Target: a YfcL family protein from Pseudomonadota

Target sequence: MSSTSSFIEYGEQLDQRLRDMERNVPEEQLFAYSYLMGHISLVTYEEGTDVAEFNLRMNEAIEQAFNVDRLSEDDKSLISHLWHQIKA

Starting minibinder: MTLEEFEEKARKVLDKLALSPEEKEEIIEELKEEFEELKKKGEIDEVAVYRLAFGSIAKRKAKR

All structures and binding outcomes here were predicted by computation, and none was measured in an experiment.

## Round 1: L17N and F54L

The first replacements were L17N, in a binder loop, and F54L, in its third helix. Leu17 had rested against the target's Tyr35, and Phe54 against its Phe31, Ser34 and Tyr35. The pair was predicted to be very harmful, leaving the starting design as the current lead. The variant could not be placed reliably on the target. Lost hydrophobic packing around Tyr35 was a likely cause, though neither replacement could be blamed alone.

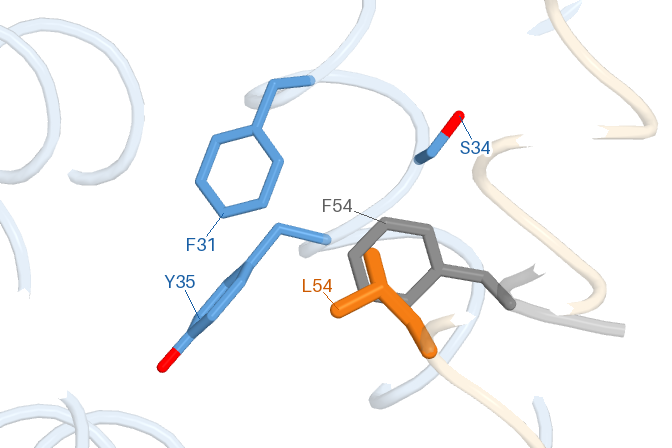
F54L beside target Phe31, Ser34 and Tyr35, with the old side chain gray, the new one orange and target residues blue. Each close-up shows one of several predicted models, with close polar atoms joined by dashes; the text counts only contacts that most of the models share.

## Round 2: A18N

A18N enlarged a loop alanine that touched target Val68 and made a backbone hydrogen bond with target Asp69. It was predicted to be harmless, but offered no gain and was not kept. Asn18 made the same contacts, suggesting that its amide found nothing useful to do.

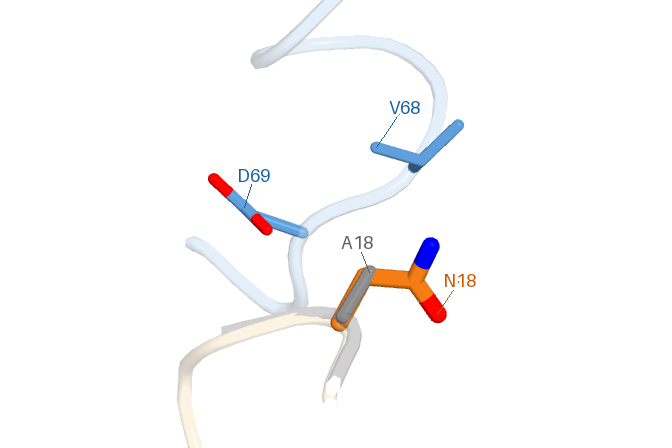
A18N with target Val68 and Asp69.

## Round 3: A18G

A18G removed the methyl group from the same alanine, next to target Val68 and Asp69. This replacement was predicted to be harmful and was dropped. No dependable bound arrangement emerged. Since alanine and asparagine both served here, glycine may have offered too little packing or made the loop too flexible.

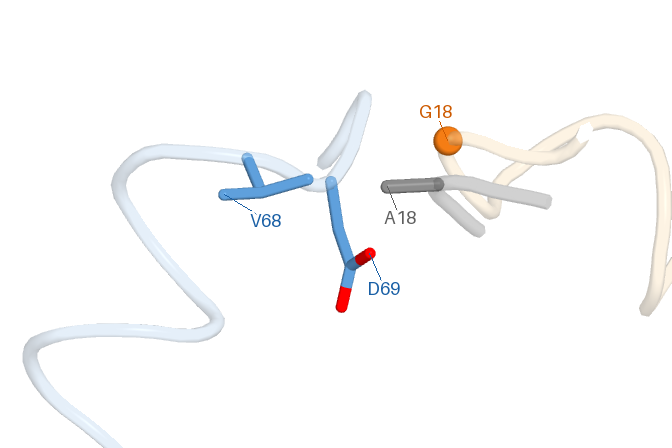
A18G with target Val68 and Asp69.

## Round 4: E46F

In helix 3, E46F replaced a glutamate that lay against the target's Glu27, another negative residue. The change was predicted to be harmless, and the current lead stood. Phe46 still touched Glu27, so the repulsion it removed had probably cost little.

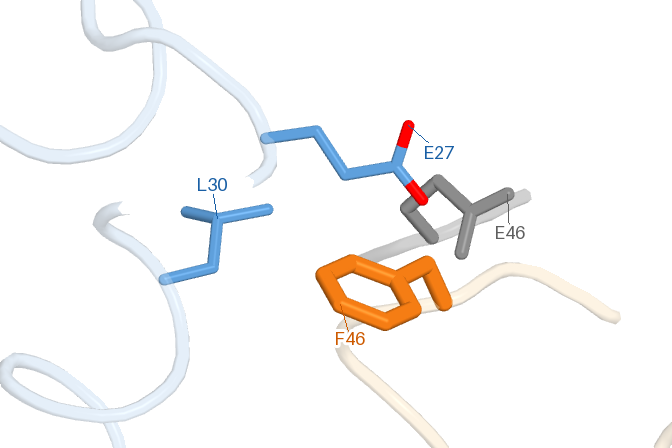
E46F near target Glu27 and Leu30.

## Round 5: Y50W and F54L

Y50W and F54L altered neighboring aromatic residues on helix 3. Tyr50 had covered target Leu30, Phe31 and Ser34, while Phe54 had covered Phe31, Ser34 and Tyr35. Together they were predicted to be harmful, and both were discarded. The binder's position became uncertain. A bulkier ring beside a smaller aliphatic side chain may have matched this surface poorly, but their effects were not separated.

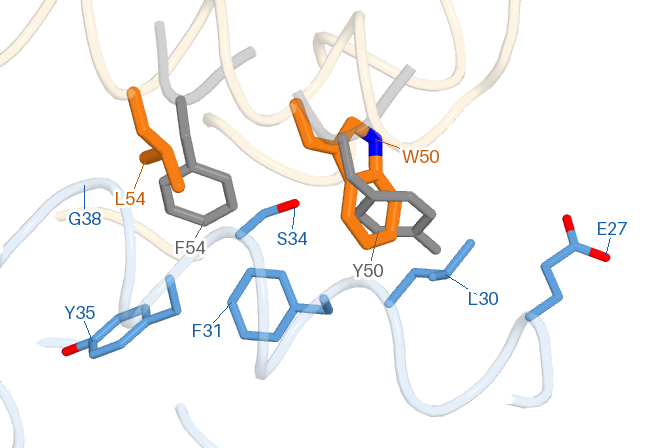
Y50W and F54L with target residues including Leu30, Phe31, Ser34 and Tyr35.

## Round 6: L17M

L17M exchanged the loop leucine on target Tyr35 for methionine. Predicted to be helpful, it became part of the current lead. Met17 kept the contact with Tyr35, reached target Phe31 and Asp69, and made a backbone hydrogen bond with target Arg70. Its longer, unbranched side chain probably fitted between these residues more easily while remaining hydrophobic.

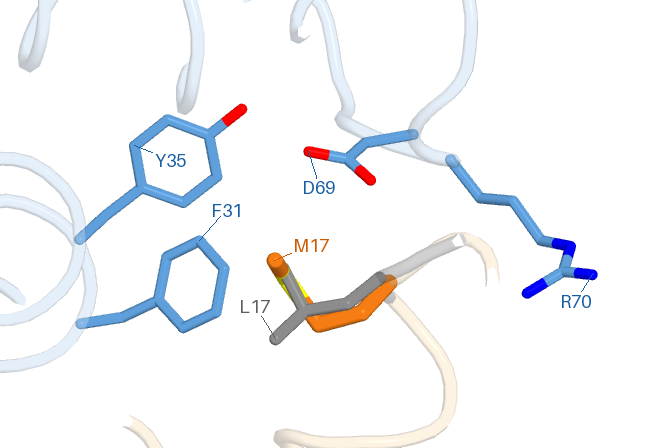
L17M among target Phe31, Tyr35, Asp69 and Arg70.

## Round 7: A58K

A58K lengthened a helix 3 residue that only grazed target Leu42 in the current lead. The replacement was predicted to be harmless and was not carried forward. Lys58 leaned on Leu42 and hydrogen-bonded to target Ser41. The cost of confining a flexible, charged side chain may have offset these gains.

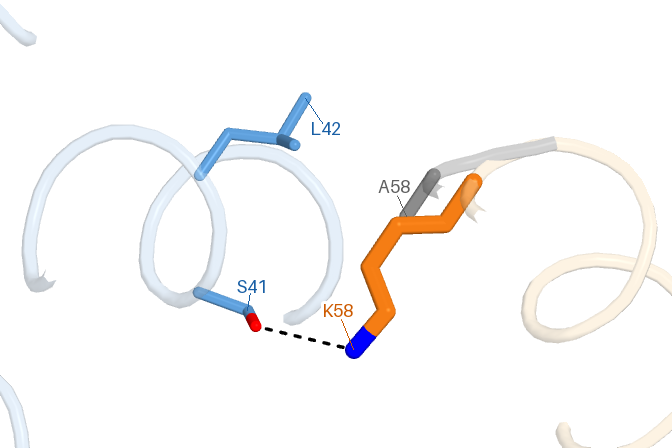
A58K beside target Ser41 and Leu42.

## Round 8: Y50A

Y50A removed the ring that lay over target Leu30 and Phe31. The loss was predicted to be harmful, so tyrosine stayed. Ala50 merely brushed target Ser34, and the binder's Met17 also lost its contact with Phe31. A new contact between binder Arg51 and target Met37 did not make up for this. The ring seemed both to cover a hydrophobic patch and to support the loop's packing.

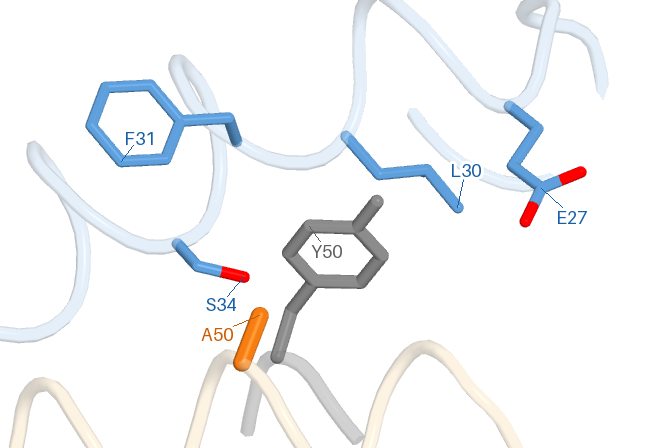
Y50A with target Glu27, Leu30, Phe31 and Ser34.

## Round 9: V47L

V47L extended the helix 3 valine that sat against target Leu30. It was predicted to be harmless, with no advantage, and valine was retained. Leu47 met target Glu22 instead, apparently trading one contact for another of similar value.

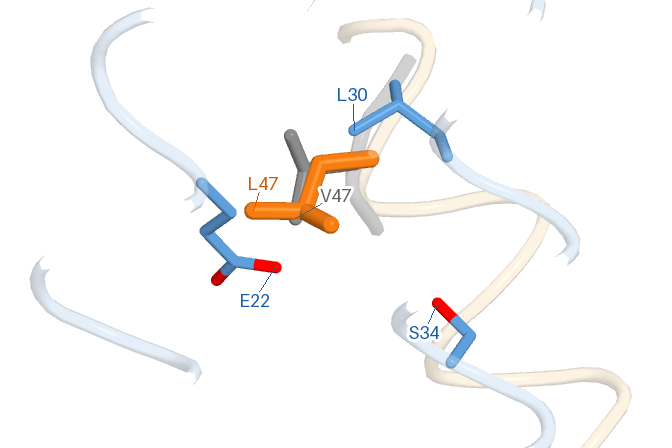
V47L near target Glu22, Leu30 and Ser34.

## Round 10: E46Y

E46Y put tyrosine in place of the glutamate adjoining target Glu27. This was predicted to be harmful and was set aside. Tyr46 touched both Glu27 and target Leu30, so the contacts did not explain the result. Phenylalanine had been tolerated, which might implicate the hydroxyl, but that comparison preceded L17M.

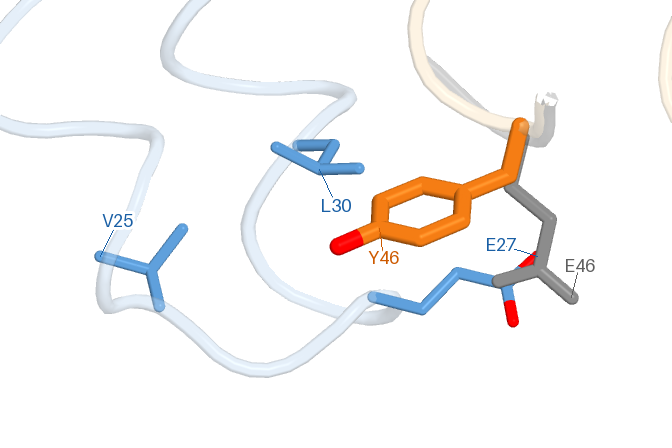
E46Y with target Val25, Glu27 and Leu30.

## Round 11: F54Y

F54Y added a hydroxyl to the ring seated on target Phe31, Ser34 and Tyr35. The addition was predicted to be harmful, and Phe54 remained. Tyr54 kept Ser34 and Tyr35, reached target Gly38 and hydrogen-bonded to target His39, but lost Phe31. Elsewhere, binder Val47 and Arg51 gained contacts with target Glu22 and Met37, respectively. Aromatic packing against Phe31 was probably worth more than all these additions.

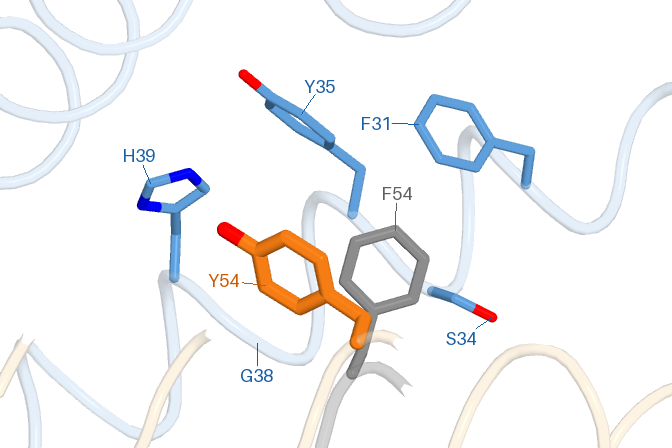
F54Y among target Phe31, Ser34, Tyr35, Gly38 and His39.

## Round 12: E46G

E46G removed the side chain next to target Glu27 altogether. It was predicted to be harmless and was not adopted. Gly46 had only a glancing contact with target Leu30. The glutamate therefore seemed to contribute little on balance, although tyrosine had shown that the position did not accept everything.

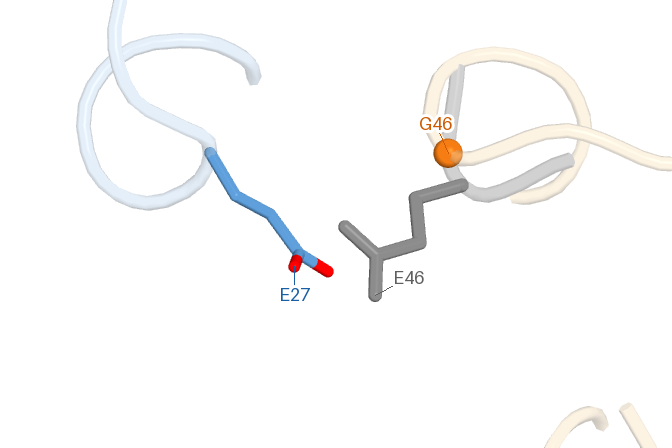
E46G beside target Glu27.

## Round 13: K16I

K16I replaced a helix 1 lysine that lay against target Phe31, formed a salt bridge with target Asp75 and shared a backbone-to-backbone hydrogen bond with target Arg70. The replacement was predicted to be very harmful and was rejected. No reliable placement on the target was found. Isoleucine could not supply the salt bridge, and its branching close to the backbone may also have disturbed the end of the helix and the bond to Arg70.

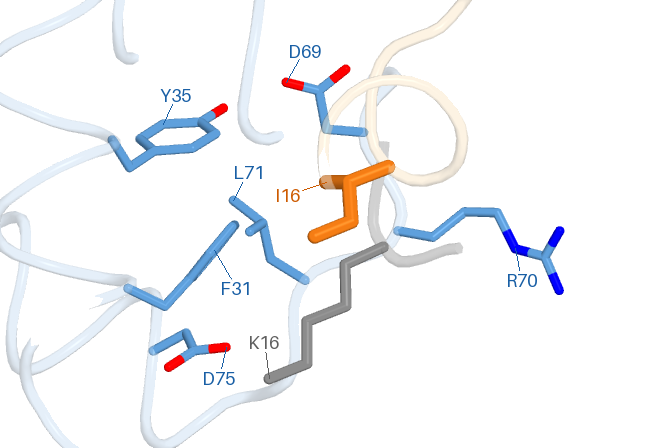
K16I with target residues including Phe31, Arg70 and Asp75.

## Round 14: R51H and A58Q

R51H and A58Q were made together on helix 3. Arg51 had formed a salt bridge with target Glu22 while lying near the positive target Arg19, and Ala58 had scarcely reached target Leu42. The pair was predicted to be helpful, and both entered the current lead.

His51 hydrogen-bonded to Glu22, while Gln58 touched target Gly38 and hydrogen-bonded to target Ser41. Binder Tyr50 also gained a hydrogen bond to target Glu27. A mostly neutral histidine may have eased repulsion from Arg19, and glutamine may have filled empty space, but neither could be credited alone.

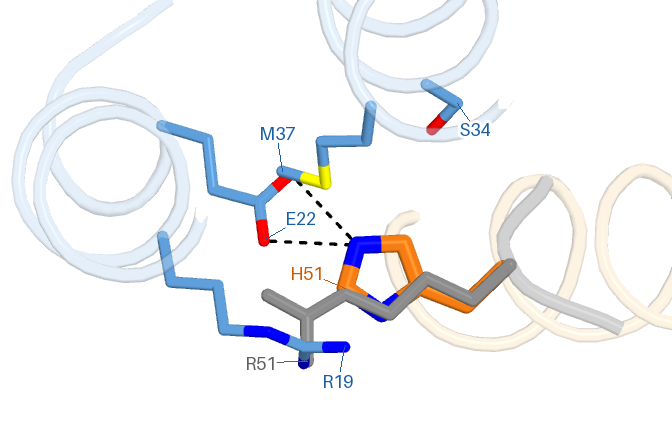
R51H near target Arg19, Glu22, Ser34 and Met37.

## Round 15: E8K

E8K reversed the charge of a helix 1 residue with no lasting contact with the target. The reversal was predicted to be harmless and was left out. Lys8 did not engage the target either, which probably explained the lack of effect.

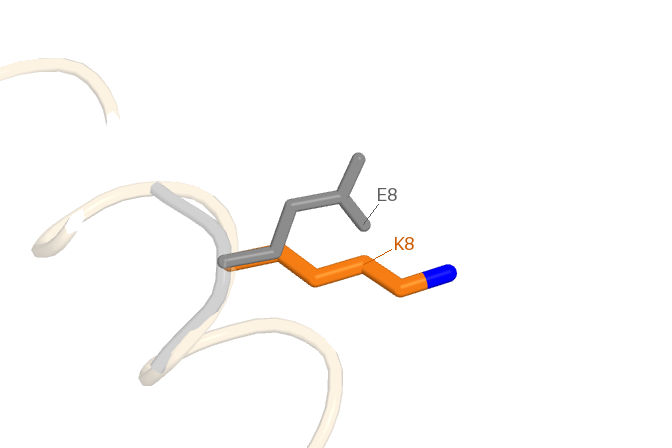
E8K, with no target residue near enough to be drawn.

## Round 16: Q58M

Q58M replaced the glutamine that touched target Gly38 and hydrogen-bonded to target Ser41. It was predicted to be very helpful and was kept. Met58 gave up the hydrogen bond and settled against target Gly38, His39 and Leu42. Glycine leaves room on a helix surface, and a long nonpolar side chain probably filled it better than short alanine, charged lysine or polar glutamine.

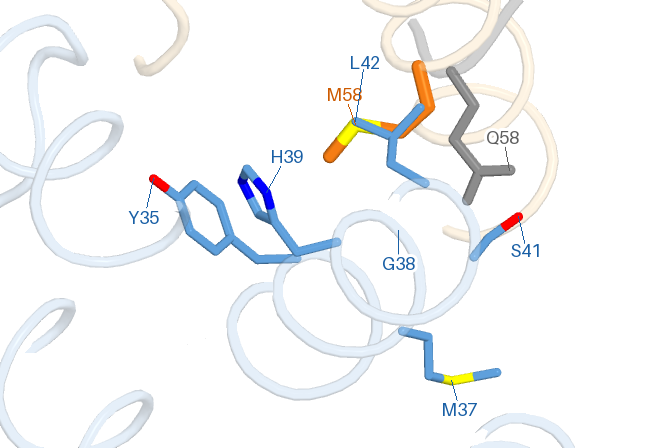
Q58M with target residues including Gly38, His39, Ser41 and Leu42.

## The final design

The best design carried L17M, R51H and methionine in place of the original Ala58. It was predicted to be far better than the start, with a confidently modelled interface.

Final sequence: MTLEEFEEKARKVLDKMALSPEEKEEIIEELKEEFEELKKKGEIDEVAVYHLAFGSIMKRKAKR

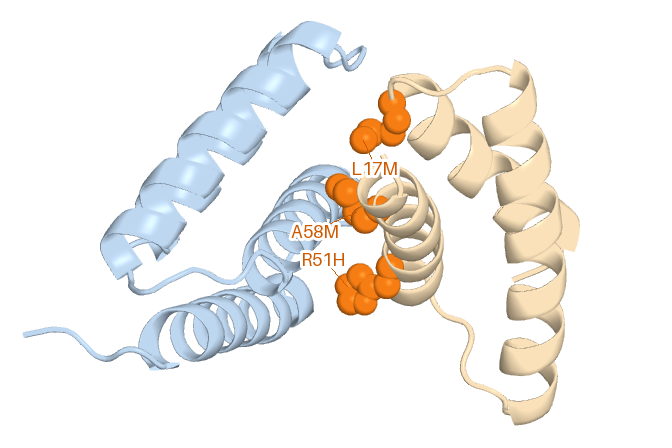
The final complex, with the target pale blue, the binder pale orange and side chains that differ from the start as orange spheres.

## What this target wants from a binder

The predictions favored hydrophobic coverage of the target helix from Leu30 to Leu42. On the binder, this meant tyrosine at 50, phenylalanine at 54 and a long, flexible, nonpolar residue such as methionine at 58. Target Phe31 appeared central, with binder Val13, Lys16, Met17, Tyr50 and Phe54 gathered around it.

They also favored a hold on the target's Val68 to Asp75 segment, through binder Lys16 for the salt bridge, Met17 for packing, and alanine or asparagine at 18, all making backbone hydrogen bonds. Histidine at binder position 51 suited the mixed charges of target Arg19 and Glu22, though its support came only from a paired replacement.

The predictions argued against isoleucine at binder position 16, glycine at 18, alanine at 50 and tyrosine at 46 or 54, and against F54L combined with L17N or Y50W. Nothing tried at 8, 46 or 47 brought a gain. Extra side-chain hydrogen bonds were an unreliable guide: at both 54 and 58, the predictions preferred a well-fitted nonpolar residue to one that made such a bond.